The target is the lichenan-specific phosphotransferase enzyme IIA component.

Target sequence: MEEIININEVAMEVILHAGDGRMKIDEALEKMAIFDFEYADKLLKEAKQEILQAHNAQTKVIQAQVSGEQFEYSLLFVHAQDTVMTITTELRMVQKMEPIFKALYQRSKGE

Starting nanobody, numbered sequentially along its chain: DVQLVESGGGLVQPGGSLRLSCAASGRDFSINLMGWFRQAPGKEREFIGAINWSSGSTYYALSEKGRFTISRDNSKNTLYLQMNSLRPEDTAVYYCAAEVELLDYGSQRFYWGQGTLVTVSS

Folding the sequences together gives this model.
Amino acid sequence: MEEIININEVAMEVILHAGDGRMKIDEALEKMAIFDFEYADKLLKEAKQEILQAHNAQTKVIQAQVSGEQFEYSLLFVHAQDTVMTITTELRMVQKMEPIFKALYQRSKGE
Amino acid sequence: DVQLVESGGGLVQPGGSLRLSCAASGRDFSINLMGWFRQAPGKEREFIGAINWSSGSTYYALSEKGRFTISRDNSKNTLYLQMNSLRPEDTAVYYCAAEVELLDYGSQRFYWGQGTLVTVSS
């Protein structure tokens, strides 16, 4: 099967998936604020899936370039790359901070 | 909190022209990027083109060069799509999309409009 990669279309797909992922991260933080860590974990898994789809689309373009396929320079694609990387960092930070929030909550119980 | 509303769709004969509009409204946002997509019955969504809001730089899908023109009016927060030399295969629901910066958190969000139907038929 022959596929034609449109770099600007990929860029828009990357931005869309990354944006959906960010919404799930924001929701997860809202659930952590009311100590609903189980639901927050569900939302973070969903966020990770959206971000993985964004990474996969981005990676396909990079791999095609390494294999010799030529693309015109696209500032939109550069923007897509920085968007997905920023949101990936948000996910990682929230995932690392969650055990700290759980521990603080457990110590505050019984007040 | 940001709403996109498309207008200008309708029935047009082959070879005709249409101009679509998409107005963005809401509170405490700025537009980074806006663009057009379409979805024909039974097909996947297709990118048409986008415009960087501040610079006016445009990006088009390879297949749409020459017939479609994207423009905007900054004062009205309105995106336009001028479609010329329309063909039956251009029949689709046309969607507007916007990447905005929400000023209260400085966060980037992406919004879709509801779509406007364009039918090209004799």

The structures and binding effects described here may be plausible, but all are computed predictions rather than measurements.

## Positions 109 and 110

Does the Arg109Tyr, Phe110Ala variant enhance binding? Yes, predicted binding improves, and it becomes the running best. The binder's Arg109 makes a salt bridge with target Asp26 but sits near the like-charged Arg22. Tyrosine hydrogen-bonds to Asp26 and lies against target Arg22 and Met23, plausibly relieving that repulsion. The smaller Ala110 keeps target Leu16 and trades Ile15 for Gly19. Either mutation could be responsible.

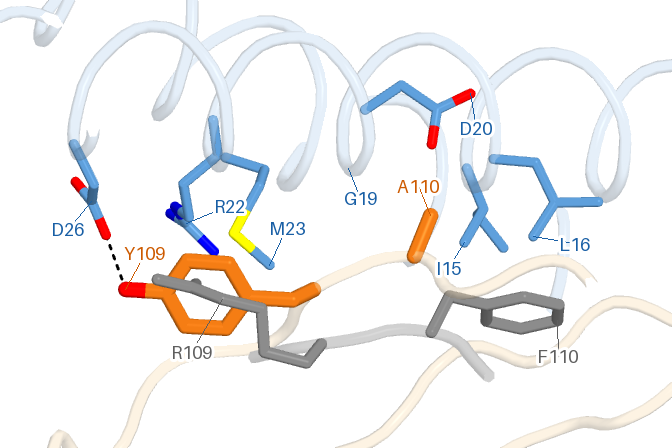
Arg109Tyr and Phe110Ala, with old side chains gray, new ones orange, and target residues including Leu16, Arg22 and Asp26 blue. Only one of the repeated predictions is pictured each time, with dashes for its possible hydrogen bonds; the text goes by what most predictions agree on, which may be fewer bonds.

## Positions 59, 97, 110 and 111

How would you rate Tyr59Ser, Ala97Ile, Ala110Gln and Tyr111Leu together: helpful, harmful or neutral? Very harmful to predicted binding. Both alanines beside target Leu16 grow, while the tyrosines touching target Asn8, Leu76 and Met23 disappear. Crowding and lost packing are possible, but the binder cannot be placed reliably.

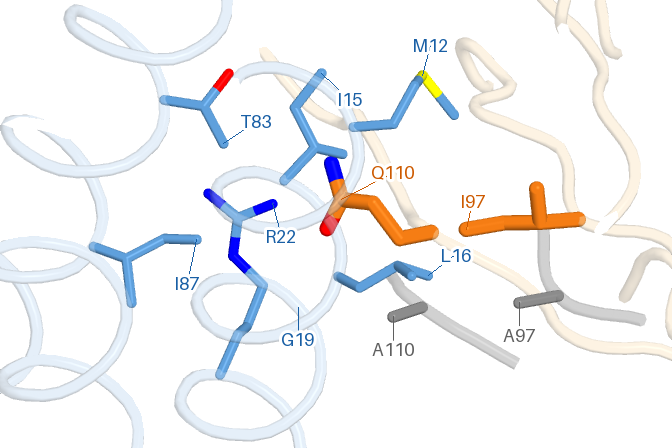
Ala110Gln and Ala97Ile with target Met12, Ile15, Leu16 and Gly19.

## Position 109

Does Tyr109Asn impair binding? Yes, predicted binding weakens. Asparagine only grazes target Arg22, Met23 and Asp26, and the hydrogen bond is gone. It seems too short to cover the surface that tyrosine spans.

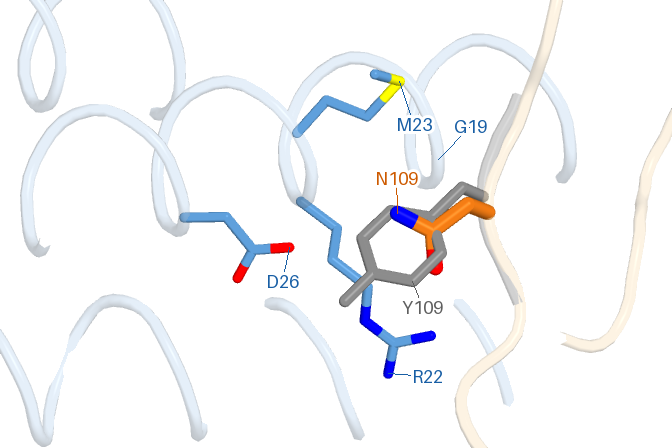
Tyr109Asn with target Arg22, Met23 and Asp26.

## Positions 59, 97, 107 and 108

Is combining Tyr59His, Ala97Trp, Ser107Trp and Gln108Glu worth it? Probably not; binding is predicted to fall sharply. In the running best, Tyr59 meets target Asn8 and Leu76, Ala97 meets Leu16, and the other two lie by Arg22. No dependable arrangement emerges for the variant, so the cause stays open.

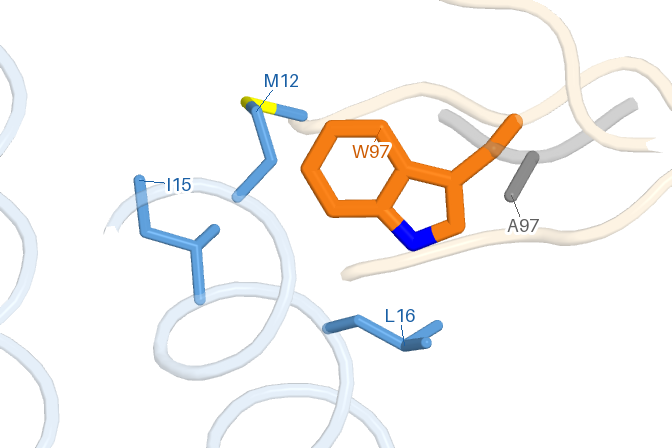
Ala97Trp with target Met12, Ile15 and Leu16.

## Positions 33, 50, 97 and 109

Should we expect Leu33Phe, Ala50Asp, Ala97His and Tyr109Ile to boost binding? No, expect a steep decline. The first three bring bulk or charge to positions facing the target's nonpolar Met12, Leu16 and Leu76, and isoleucine lacks the hydroxyl that reaches target Asp26. These are only suspects, since the modelled complex is uncertain.

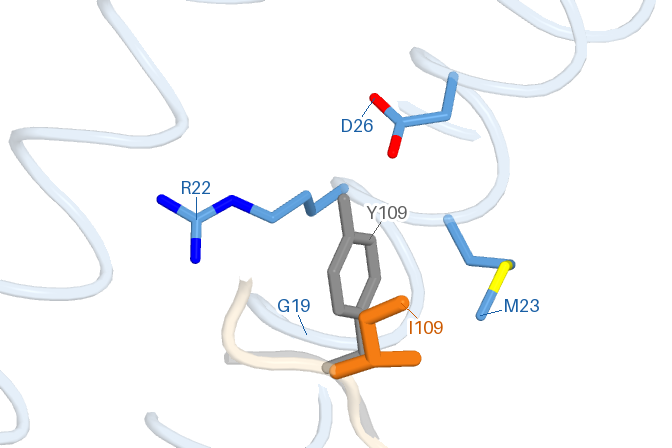
Tyr109Ile laid onto the earlier design's pose, with target Arg22, Met23 and Asp26.

## Positions 34, 59, 99 and 110

Does a variant with Met34Phe, Tyr59Gln, Glu99Ser and Ala110Asn enhance binding? No, predicted binding is much reduced. The binder's Met34 has no lasting target contact, but Tyr59 and Ala110 supply packing, and Glu99 hydrogen-bonds to target His79. Without a trustworthy structure, we cannot tell which replacement matters.

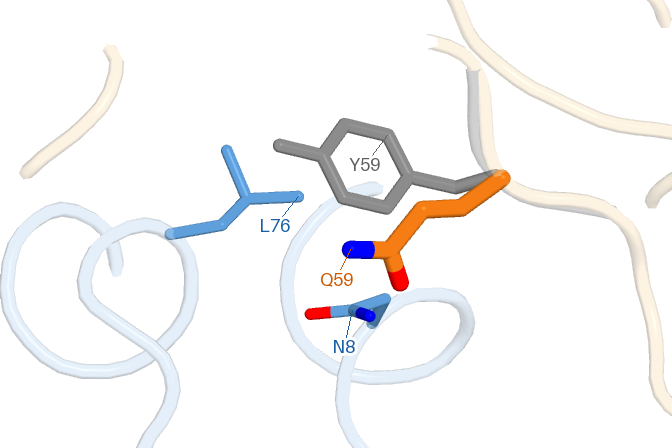
Tyr59Gln laid onto the earlier design's pose, with target Asn8 and Leu76.

## Position 105

Does Tyr105Arg impair binding? No, it improves predicted binding and joins the running best. Tyrosine at this CDR3 position has no stable partner, whereas arginine forms salt bridges with target Asp26 and Glu30. A long, positive side chain suits these acids, one helical turn apart, and apparently outweighs binder Tyr111 losing its packing against target Met23.

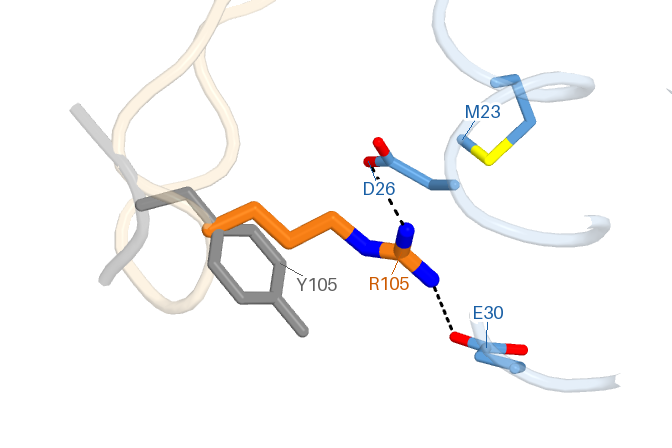
Tyr105Arg with target Met23, Asp26 and Glu30.

## Position 57

Is Ser57Glu worth making? Not for binding; essentially no change is expected. Neither side chain at this CDR2 position engages the target consistently, and the running best keeps serine.

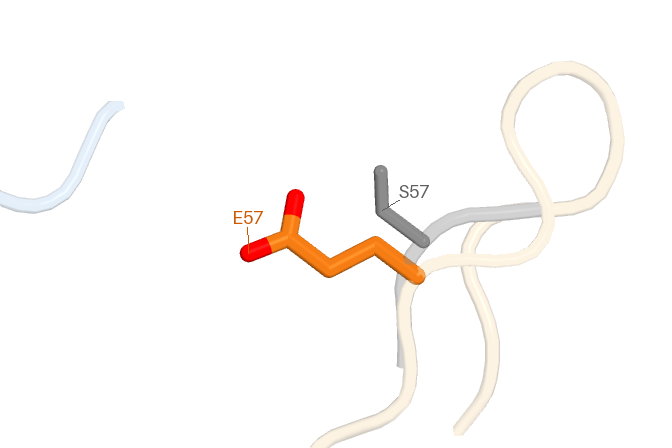
Ser57Glu, with no target residue close enough to draw.

## Positions 97 and 107 to 109

Should we expect a boost from Ala97Trp, Ser107Arg, Gln108Trp and Tyr109Gln? No, expect a large decline. Trp97 reaches target Met12 and Ile15 as well as Leu16, but binder Leu33, Ala50 and Glu99 lose contacts on that patch, suggesting that the ring displaces its neighbours. Gln109 also gives up tyrosine's hold on the target, and Trp108 keeps only the backbone hydrogen bond to target Arg22.

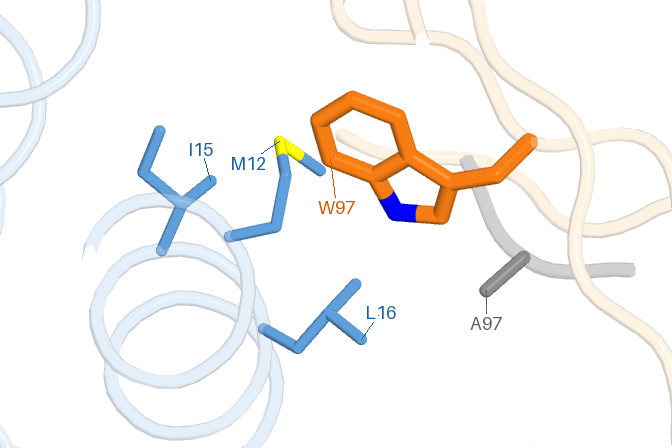
Ala97Trp with target Met12, Ile15 and Leu16.

## Position 99

Does Glu99Phe help, hurt or do nothing? It hurts predicted binding. Phenylalanine keeps target Ile15 and reaches Thr83, but gives up the hydrogen bond to His79. Binder Trp112 also loses its bond to target Asp20. The added nonpolar surface seems not to repay these losses.

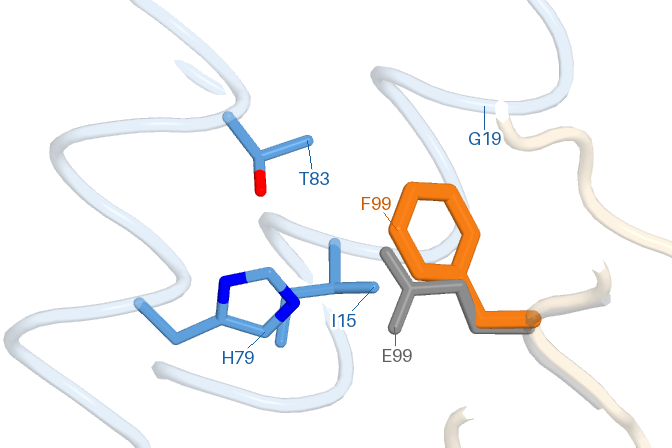
Glu99Phe with target Ile15, His79 and Thr83.

## Positions 109 and 110 again

Do Tyr109Arg and Ala110Phe impair binding? Yes, predicted binding is badly impaired. The restored Arg109 pairs with target Asp26 while binder Arg105 loses that bridge, so the arginines may be competing. Tyrosine's packing goes too, and Phe110 contacts target Ile15 as binder Leu33 and Glu99 lose it.

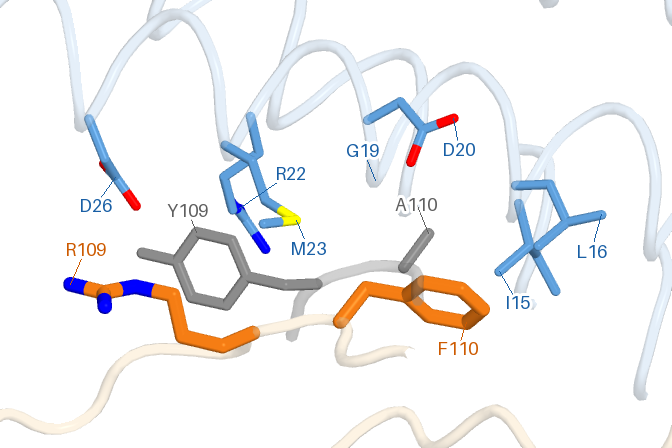
Tyr109Arg and Ala110Phe with target Ile15, Gly19, Arg22 and Asp26.

## Positions 107 and 109

Is Ser107Gln with Tyr109Gln worth it? Probably not; binding is predicted to fall. Gln107 adds a hydrogen bond to target Asp26, and Gln109 bonds to the backbone of target Gly19 while still touching Met23. However, tyrosine's contacts with target Arg22 and Asp26 vanish, as does binder Arg105's bridge to Glu30. The new bonds apparently cannot compensate.

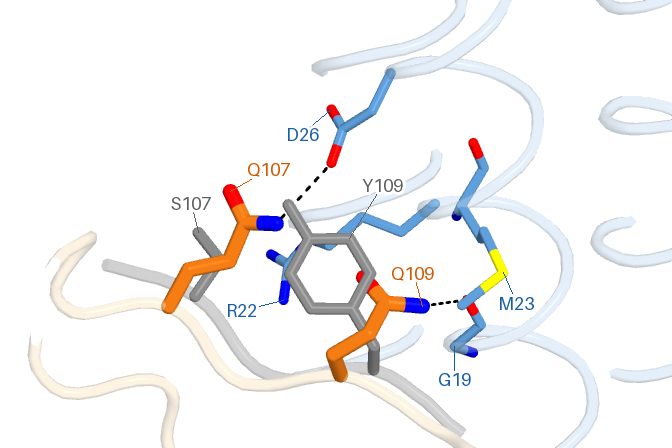
Ser107Gln and Tyr109Gln with target Gly19, Arg22, Met23 and Asp26.

## Positions 33, 97, 105 and 111

Should we expect Leu33Glu, Ala97Val, Arg105Thr and Tyr111Gly to boost binding? No, expect a severe drop. Thr105 forfeits the salt bridges, and Glu33 loses target Ile15 while setting a charge against the nonpolar Met12 and Leu76. Both are plausible costs. Val97 still touches target Leu16, and Gly111 removes only a faint contact, though it might loosen the loop.

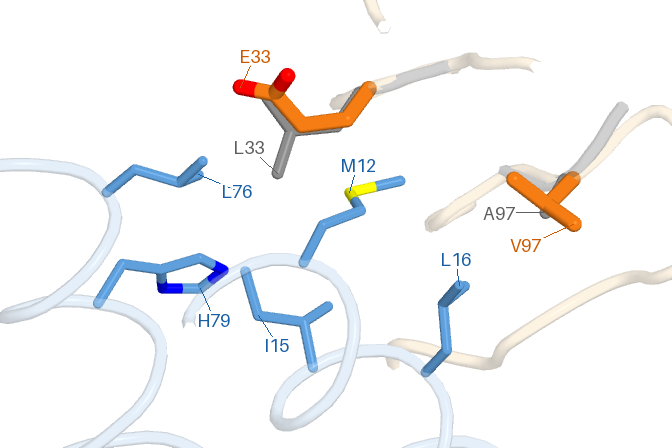
Leu33Glu and Ala97Val with target Met12, Ile15, Leu16 and Leu76.

## Positions 105 and 109

Does the Arg105Glu, Tyr109Val variant enhance binding? No, it greatly reduces predicted binding. Glu105 puts a negative charge beside target Asp26, probably turning attraction into repulsion. Val109 still rests against target Arg22 and Met23, but its side chain cannot hydrogen-bond to Asp26.

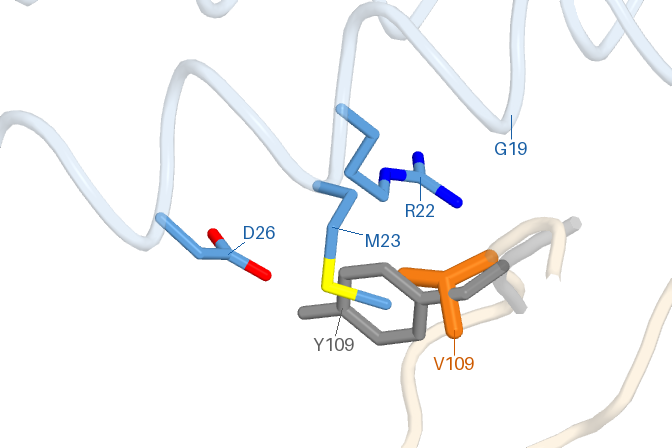
Tyr109Val with target Arg22, Met23 and Asp26.

## Positions 28, 52, 57 and 101

How would you rate Asp28Gly, Asn52Phe, Ser57Glu and Glu101Tyr: helpful, harmful or neutral? Helpful, by prediction, and all four enter the running best. Where Asn52 in CDR2 has no regular partner, phenylalanine settles against target Leu75 and Leu76, a natural match for a nonpolar ring. The other three make no lasting contact, and Ser57Glu alone is neutral. Phe52 is therefore the likeliest contributor, although no variant isolates it.

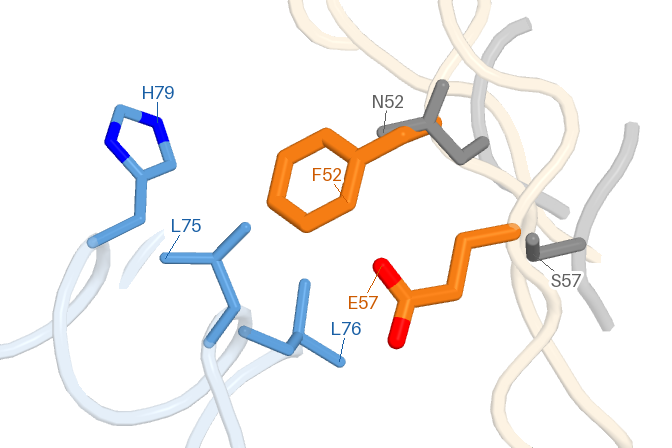
Asn52Phe and Ser57Glu with target Leu75, Leu76 and His79.

## Position 107

Does Ser107Gly impair binding? No, predicted binding stays about the same. Serine's hydrogen bond to target Arg22 gives way to a glancing contact, suggesting that this bond contributes little. The running best is unchanged.

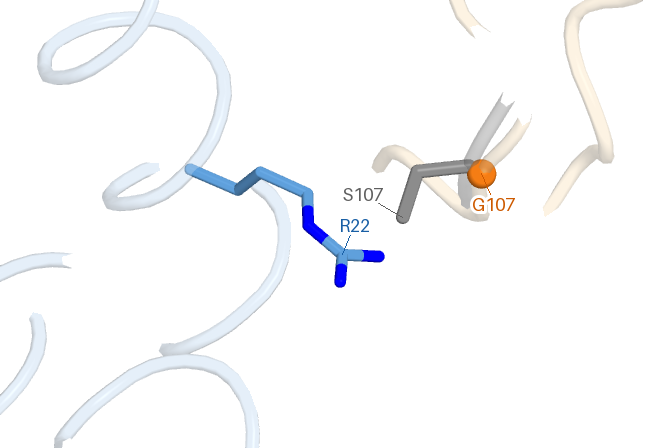
Ser107Gly with target Arg22.

## Position 52

Is Phe52Trp worth it? Not for binding; little change is expected, and phenylalanine stays. Tryptophan keeps target Leu76 and exchanges Leu75 for His79, apparently an even trade.

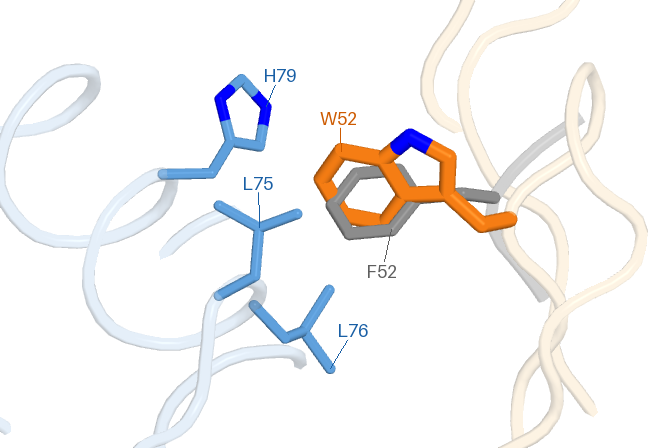
Phe52Trp with target Leu75, Leu76 and His79.

## What the predictions favor

The overall best carries Asp28Gly, Asn52Phe, Ser57Glu, Glu101Tyr, Tyr105Arg, Arg109Tyr and Phe110Ala. It is predicted to bind far better than the starting nanobody, with moderate confidence in the modelled interface.

Final sequence: DVQLVESGGGLVQPGGSLRLSCAASGRGFSINLMGWFRQAPGKEREFIGAIFWSSGETYYALSEKGRFTISRDNSKNTLYLQMNSLRPEDTAVYYCAAEVYLLDRGSQYAYWGQGTLVTVSS

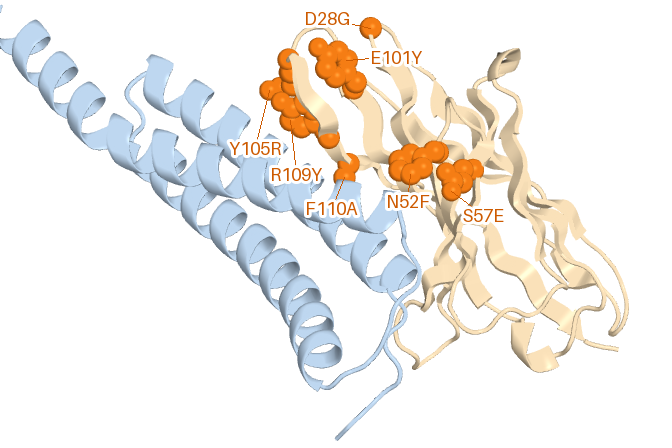
The final complex, with the target pale blue, the binder pale orange, and side chains that differ from the start as orange spheres.

The predictions favor nonpolar cover for target Met12, Ile15, Leu16, Leu75 and Leu76. The binder supplies it through Leu33, Phe37, Phe47, Tyr59, Trp112 and an aromatic ring at 52, with small alanines at 50, 97 and 110. Support for these choices comes mostly from contacts and combined mutations.

Single mutations give clearer support to three binder residues: Arg105, a positive charge for target Asp26 and Glu30; Tyr109, a ring across target Arg22 and Met23 with a hydroxyl for Asp26; and Glu99, a hydrogen-bond partner for target His79. Binder positions 57 and 107 appear more forgiving.

The predictions argue against replacing Tyr109 or putting a nonpolar ring at 99. More tentatively, they disfavor enlarging 97 or 110, placing acids at 33 or 50, and removing or reversing the positive charge at 105.